Refining a nanobody against a nucleotidyl transferase domain, one trial at a time

The target was a polymerase nucleotidyl transferase domain-containing protein from Hyphomicrobiales; enzymes of this family transfer nucleotides onto other molecules.

Target sequence: MTMRPSEALEMHRETIREILSRYPVSNPRVFGSVARGEDTEESDLDILVTPQPSLDYFELFRAQNEVGAAIGHSVDLRLDGEFSPRVLRRIQRDFTAL

The site combined a helix carrying Tyr57, Phe58, Leu60 and Phe61, strand residues 75 to 79, and a stretch from Asp80 to Pro85. It offered greasy and aromatic surface, acidic side chains and exposed backbone.

The binder was a nanobody, numbered sequentially along the chain shown.

Starting binder: QVQLVESGGGLVQAGGSLRLSCAASGITVSDIIMAWYRQDPGKQRALVARIDVSGTTNYDDSVKGRFTISRDNAKNTVHLQMNSLKPEDTAVYYCNAAVLSRKKLYWGQGTQVTVSS

Here is the predicted structure of the unmutated complex.
Amino acid sequence: MTMRPSEALEMHRETIREILSRYPVSNPRVFGSVARGEDTEESDLDILVTPQPSLDYFELFRAQNEVGAAIGHSVDLRLDGEFSPRVLRRIQRDFTAL
Amino acid sequence: QVQLVESGGGLVQAGGSLRLSCAASGITVSDIIMAWYRQDPGKQRALVARIDVSGTTNYDDSVKGRFTISRDNAKNTVHLQMNSLKPEDTAVYYCNAAVLSRKKLYWGQGTQVTVSS
């Protein structure tokens, strides 16, 4: 049975938290189509995190791939510092906590 | 086409200063996370300094207080001011642009910094 990423999120929430806890990131929050309830089976699961200063980008990609493998969906792991404050405030309106 | 071109490296005595520059094209330095990395011989690249879209900066502990990352948005250029240089700072320094919306890291070709005692 093929699930939407919103359904995979609900099933694997604790696993996602556990995986992300092993990387130098914090405060994971879901945004995008999943957060708005508009996802399809082909949608990404978009997750925003806050990096510790020690994070390198290869760790970020590794964390992204590990979460994706665990839930069976494409995951887009993004950093809050890559967005302007205005864009970040707009994204925050729709957040679903992890 | 994204291009990053570093300049400003060279040979300097301990205690001296250098200013590295990274001229960017194909991206706007104020819209993405920019960074400086360095690579010691035989080791992997390590973060030196990062500046995010809001202008918030982060530094490796070994350079904090001595190095300053900054942007010149008019020239689309990022700088690393390196003061109080130590022999341990000897490395190839790389400019980095992280365009996470495209899942892409862009790198310059590097500039050698050599600090003699």

In the starting model, the binder's Leu100 and Leu105 (CDR3) covered the target's helix, while Lys103 paired with Asp76. Binder Val53 (CDR2) shared a backbone-to-backbone hydrogen bond with target Gly81, and Arg50 reached the backbone of Leu55. Every structure and outcome here was computed by a prediction model; none has been tested in the laboratory.

Trial 1. Four CDR3 swaps were made together in the starting design: A98L, S101A, K103I and L105F. Affinity for the target after these swaps was predicted to be greatly reduced, so the start remained the running best. There, Ala98 and Leu105 touched target Tyr57, Leu105 also met Phe61, Ser101 sat loosely near Arg78 and Glu82, and Lys103 bonded to Gln64 and Asp76. The new complex had no reliable predicted placement, so its contacts could not be read. Isoleucine cannot replace lysine's positive charge beside Asp76, which may have contributed.

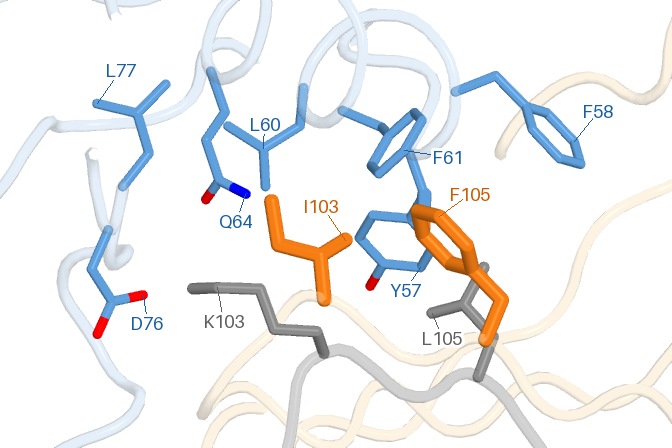
K103I and L105F near target residues Tyr57, Phe61, Gln64 and Asp76, with the old side chains gray, the new ones orange and the target's residues blue. Here and below, any dashes link polar atoms that lie close in one sampled model; only those that persist from model to model count as bonds in the text.

Trial 2. The next swaps were I32V (CDR1), V53A and S54G (CDR2), and R102E (CDR3). Our model estimated that this set boosted binding, and all four were carried forward. Ala53 kept the backbone bond to target Gly81 and contact with Glu82 and Phe83, but lost Ser84. Gly54 came lightly near Gly81, Phe83 and Pro85, and Val32 near Glu82, where their predecessors had no steady contact. Residue 102 touched nothing steadily before or after. Arg50 gained a bond to the backbone of Pro53. The shorter side chains may have let the loop settle differently, but the four shares cannot be separated.

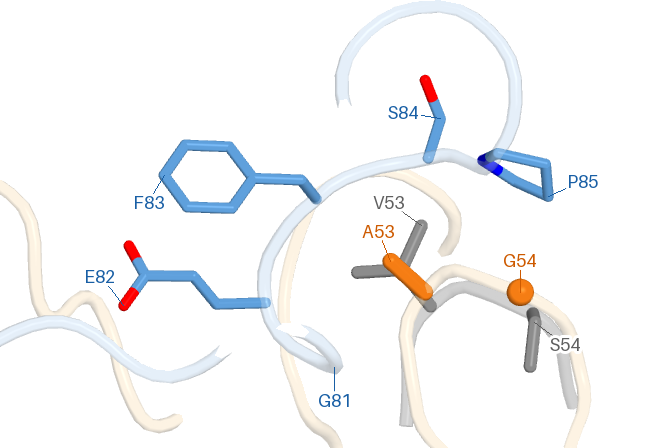
V53A and S54G beside target residues Gly81, Glu82, Phe83, Ser84 and Pro85.

Trial 3. One CDR2 swap, G54R, was tried on the running best. Binding with G54R was predicted to worsen greatly, and Gly54 stayed. Glycine had only grazed target Gly81, Phe83 and Pro85; Arg54 formed a salt bridge with Asp80 and lay against Pro85. These contacts look richer and do not explain the drop. A new salt bridge, evidently, did not guarantee a better prediction.

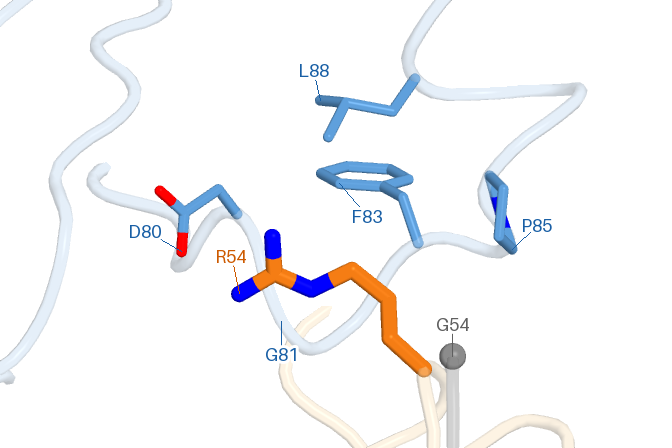
G54R beside target residues Asp80, Gly81, Phe83 and Pro85.

Trial 4. D52T (CDR2) was combined with N96T, A98L and L100F (CDR3). Affinity for the target after this set was predicted to be much reduced, and none was kept. In the running best, Asp52 rested on target Gly81, Asn96 and Ala98 lay by Tyr57, and Leu100 covered Phe61, Leu79 and Glu82. No dependable pose emerged for the variant. The larger side chains at 98 and 100 may have fitted poorly, though the blame cannot be divided.

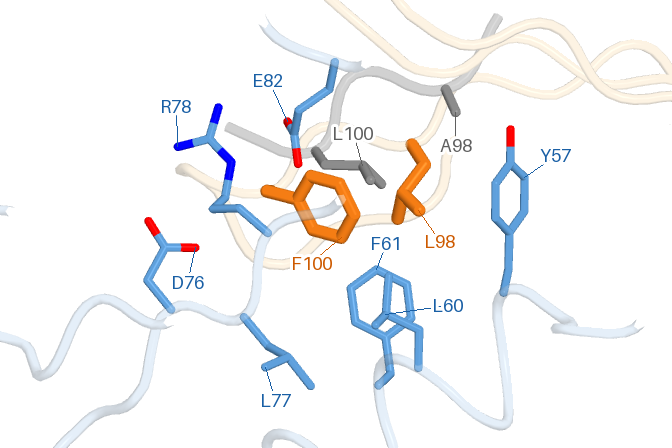
L100F and A98L near target residues Tyr57, Phe61, Leu79 and Glu82.

Trial 5. G54H (CDR2) and A98P (CDR3) were swapped in together. Our model estimated that the pair boosted binding, and both were carried forward. His54 hydrogen-bonded to the backbone of target Phe83 and lay against Pro85, where glycine had no side chain to offer. Pro98 kept alanine's contact with Tyr57. Elsewhere, Ile33 now reached Tyr57 and Tyr37 bonded to Asp56, while Ala53 lost its contacts with Glu82 and Phe83. Histidine's polar ring plausibly helped, but the pair was not separated here.

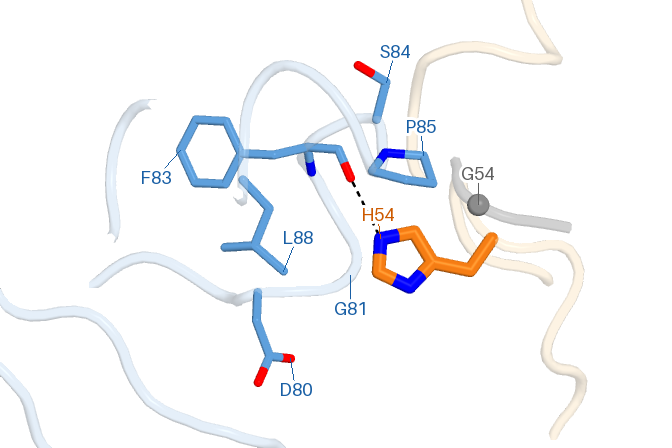
G54H beside target residues Gly81, Phe83 and Pro85.

Trial 6. The swaps were A53F (CDR2) and P98L (CDR3). Binding with this pair was predicted to worsen greatly, so Ala53 and Pro98 stayed. Ala53 had held the backbone bond to target Gly81, and Pro98 had lain on Tyr57. The variant's placement was too uncertain to interpret. Phenylalanine's bulk may be too much for position 53, but leucine at 98 could equally be responsible.

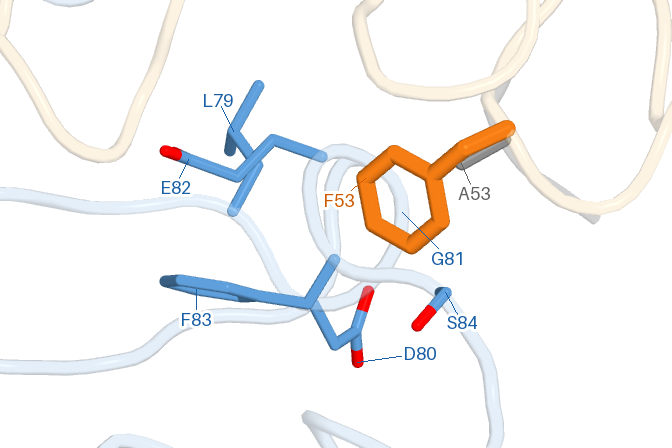
A53F laid onto the earlier design's pose, near target residues Gly81, Glu82 and Phe83.

Trial 7. P98Q was tried alone in CDR3. Affinity for the target after P98Q was predicted to be greatly reduced, and proline was retained. Pro98 had rested on the target's Tyr57; with Gln98, the model no longer settled on a trustworthy pose. Glutamine is longer and more polar than proline, which may suit this spot beside an aromatic ring less well. As a lone swap, this result belongs to position 98.

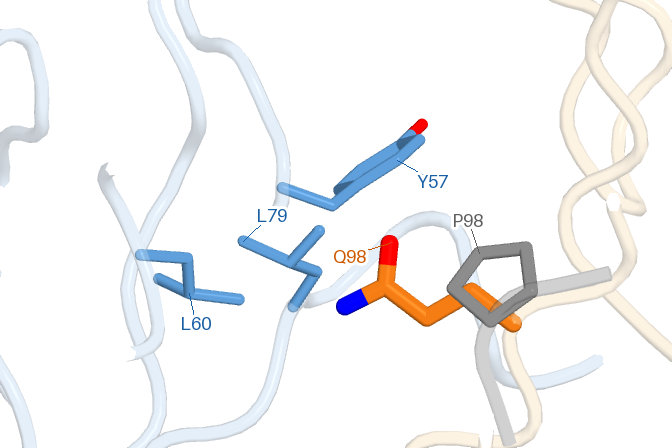
P98Q laid onto the earlier design's pose, near target residues Tyr57, Leu60 and Leu79.

Trial 8. Two CDR1 swaps came together, D31N and A35L. Our model estimated that they sharply diminished binding, and neither was kept. Asp31 had been only lightly near target Glu82, and Ala35 lightly near Tyr57. No clear pose was available for comparison. Leucine is bulkier than alanine and may have crowded the area around Tyr57, though D31N was not tested apart from it.

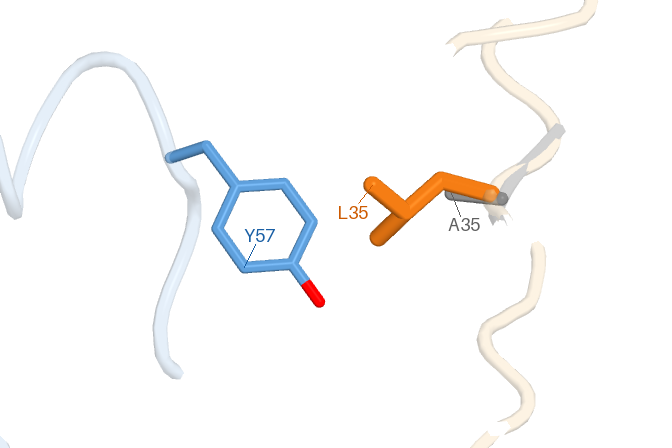
A35L laid onto the earlier design's pose, near target residue Tyr57.

Trial 9. I33Y (CDR1) was paired with D52N (CDR2). Binding with the pair was predicted to worsen greatly, and the running best stood. Yet Tyr33 touched the same target residues as Ile33 (Tyr57, Leu79, Gly81 and Glu82), and Asn52 still lay on Gly81 as Asp52 had. The listed contacts therefore do not explain the loss.

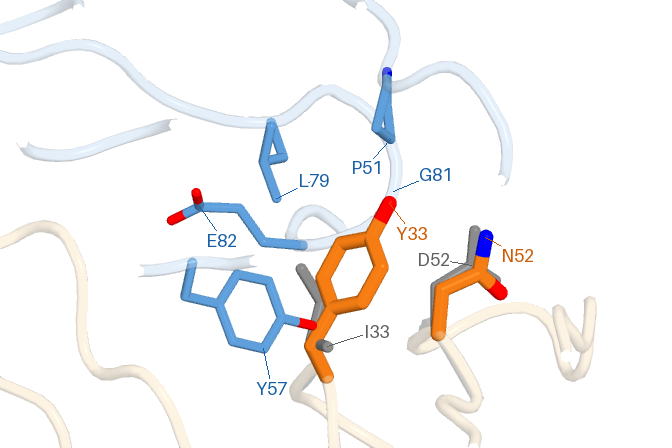
I33Y and D52N near target residues Tyr57, Leu79, Gly81 and Glu82.

Trial 10. A53V was made alone in CDR2, restoring the starting residue at that position. Affinity for the target after A53V was predicted to be improved, and Val53 was carried forward. Both residues kept the backbone bond to target Gly81, but valine also rested on Glu82 and Phe83, which alanine had not been touching. Valine's larger nonpolar side chain probably accounts for the added contact.

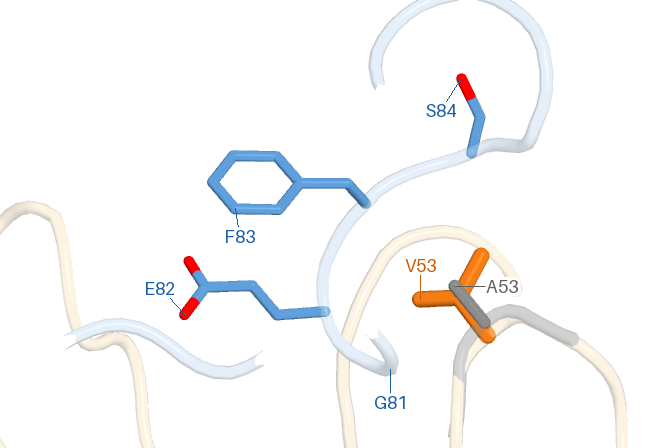
A53V beside target residues Gly81, Glu82, Phe83 and Ser84.

Trial 11. Four CDR3 swaps followed: N96F, P98K, L100H and L105E. Our model estimated that the set sharply diminished binding, and none was kept. Phe96 and Lys98 both lay on target Tyr57. Leu100 had covered Leu60, Phe61, Arg78, Leu79 and Glu82, whereas His100 bonded to Asp76 and Arg78 and kept only Arg78 from that group. Glu105 still met Tyr57 and Phe61 but lost Phe58. Replacing two leucines with polar or charged residues on a greasy surface may have been costly.

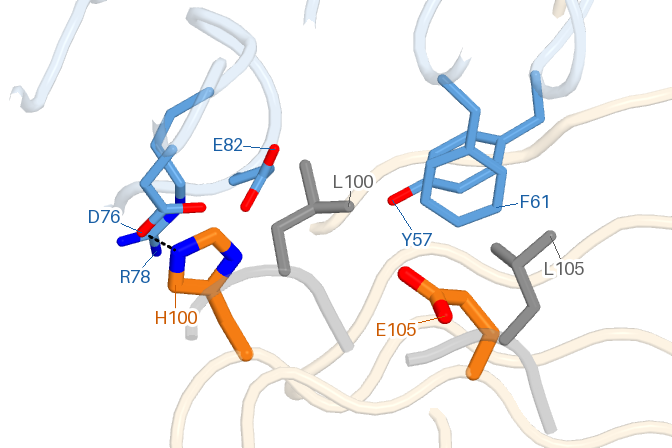
L100H and L105E near target residues Tyr57, Phe61, Asp76, Arg78 and Glu82, with the old binder laid onto the new pose.

Trial 12. R50S (CDR2) was joined by N96R, L100K and L105V (CDR3). Binding with this set was predicted to worsen greatly, and the running best was unchanged. Arg50 had bonded to the backbone of target Gln52, Pro53 and Leu55; Asn96 sat near Tyr57; Leu100 and Leu105 covered the greasy helix. The variant gave no pose worth reading. Serine is too short to replace arginine's long reach, one possible factor among four.

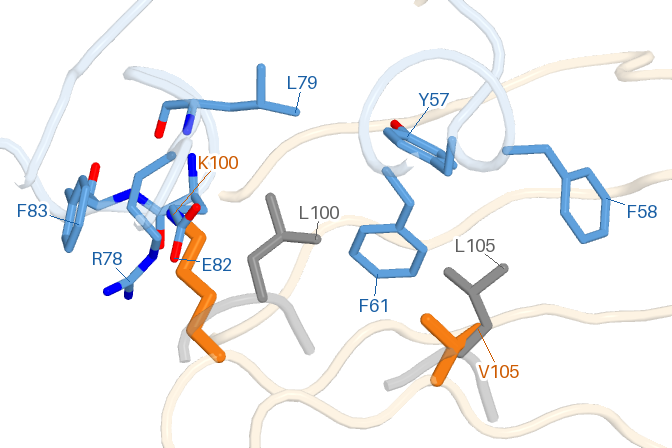
L100K and L105V laid onto the earlier design's pose, near target residues Tyr57, Phe58, Phe61 and Leu79.

Trial 13. P98L and L105R were swapped together in CDR3. Affinity for the target after the pair was predicted to be greatly reduced, and both original residues stayed. Pro98 had touched target Tyr57, and Leu105 had lain among Tyr57, Phe58 and Phe61. The new placement was unreliable. Arginine's charge probably suits that aromatic cluster poorly, but P98L may have contributed.

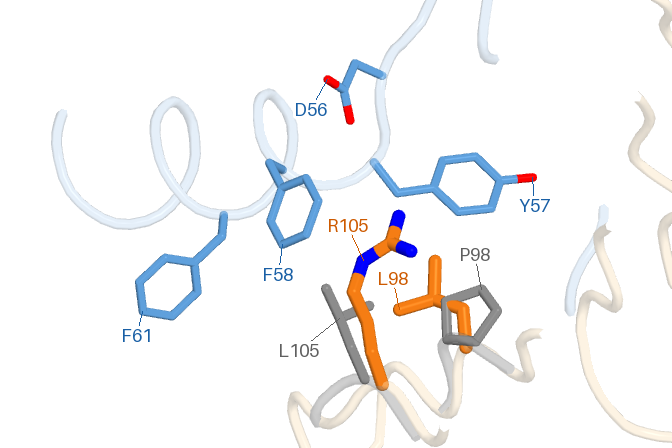
L105R and P98L near target residues Asp56, Tyr57, Phe58 and Phe61.

Trial 14. D31L and I33W (CDR1), N58S (CDR2) and S101T (CDR3) were combined. Our model estimated that they sharply diminished binding, and none was adopted. Ile33 had been in contact with target Tyr57, Leu79, Gly81 and Glu82, and Asn58 with Pro53; Asp31 and Ser101 made only light contacts. No firm pose replaced these. Tryptophan may be too large for position 33, though four swaps leave this open.

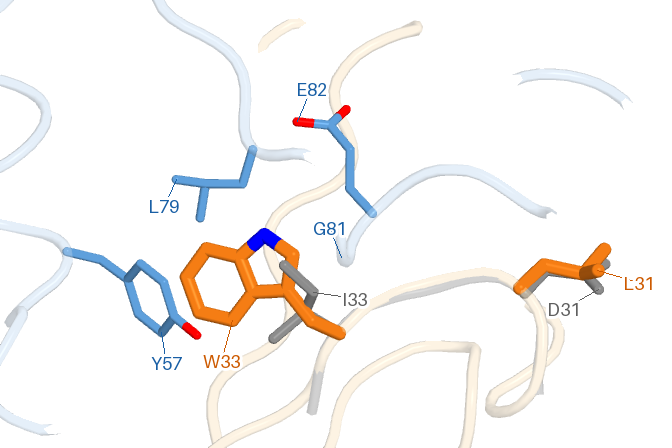
I33W and D31L laid onto the earlier design's pose, near target residues Tyr57, Leu79, Gly81 and Glu82.

Trial 15. The set was D52F (CDR2) with P98T, S101G and K103R (CDR3). Binding with it was predicted to worsen greatly, and the running best held its place. Phe52 added target Pro51 to the existing Gly81 contact. Thr98 still met Tyr57, Gly101 still grazed Arg78 and Glu82, and Arg103 kept lysine's bond to the backbone of Val75. However, Ile33 lost Leu79 and Gly81, and Tyr37 lost its bond to Asp56. Phenylalanine's bulk may have shifted the binder, but no single swap can be blamed.

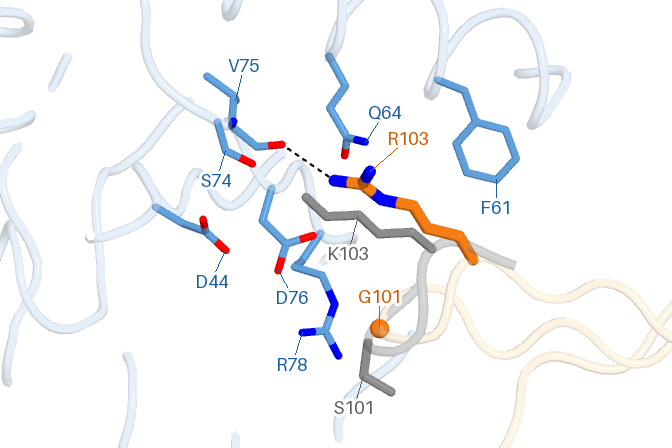
K103R and S101G near target residues Asp44, Gln64, Val75, Asp76 and Arg78.

Trial 16. R50K was tried alone in CDR2. Affinity for the target after R50K was predicted to be about unchanged, and Arg50 was kept. Lys50 still bonded to the backbone of target Pro53 and Leu55 and touched Tyr57; it lost the bond to Gln52 but gained contact with Pro53. Both side chains are long and positively charged, which likely explains the similarity.

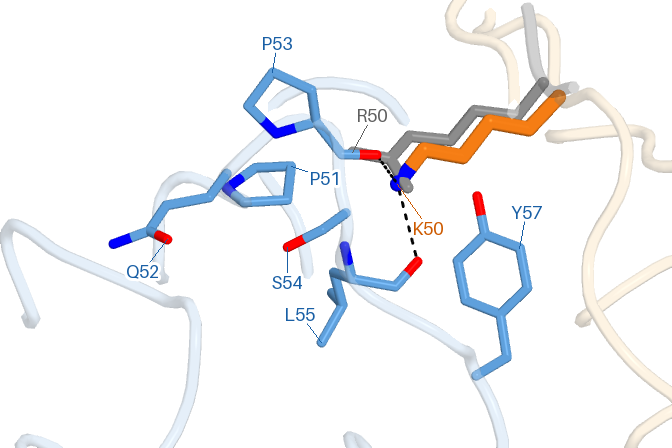
R50K near target residues Gln52, Pro53, Leu55 and Tyr57.

The overall best was the design from trial 10, predicted to be far better than the start. It differs from it by I32V, S54H, A98P and R102E.

Best design: QVQLVESGGGLVQAGGSLRLSCAASGITVSDVIMAWYRQDPGKQRALVARIDVHGTTNYDDSVKGRFTISRDNAKNTVHLQMNSLKPEDTAVYYCNAPVLSEKKLYWGQGTQVTVSS

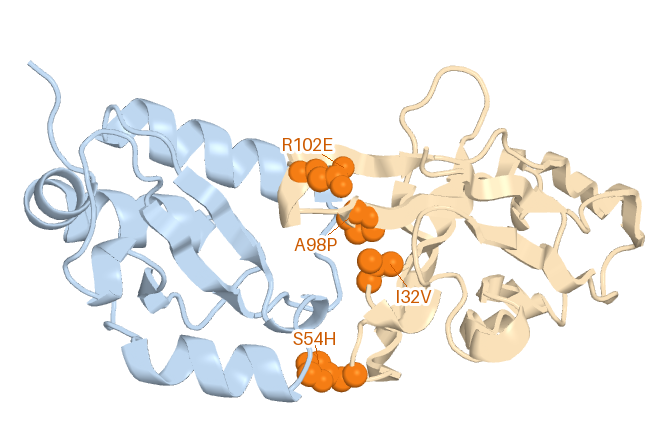
The whole complex, with the target pale blue, the binder pale orange and the side chains that differ from the start shown as orange spheres.

What this target wants from a binder, as far as the predictions show, is a greasy CDR3 surface and a close-fitting CDR2. Against the aromatic helix, they favor leucine at binder positions 100 and 105; polar, charged and phenylalanine replacements all fared badly there, though always in company. Position 98 favors proline over glutamine, a clear single-swap result. Position 53 favors valine over alanine, also shown alone, while phenylalanine failed only alongside another swap. At 54, histidine came in with a successful pair, whereas arginine failed alone despite its salt bridge. Position 50 wants a long, positive side chain, with arginine and lysine predicted to be nearly equal. Isoleucine at 33, aspartate at 52 and lysine at 103 are best left in place, although their replacements were never tested singly. The shares of Val32 and Glu102 remain unknown. Above all, the predictions advise against bulk or charge placed on the greasy patch, and against judging a swap by its contacts alone.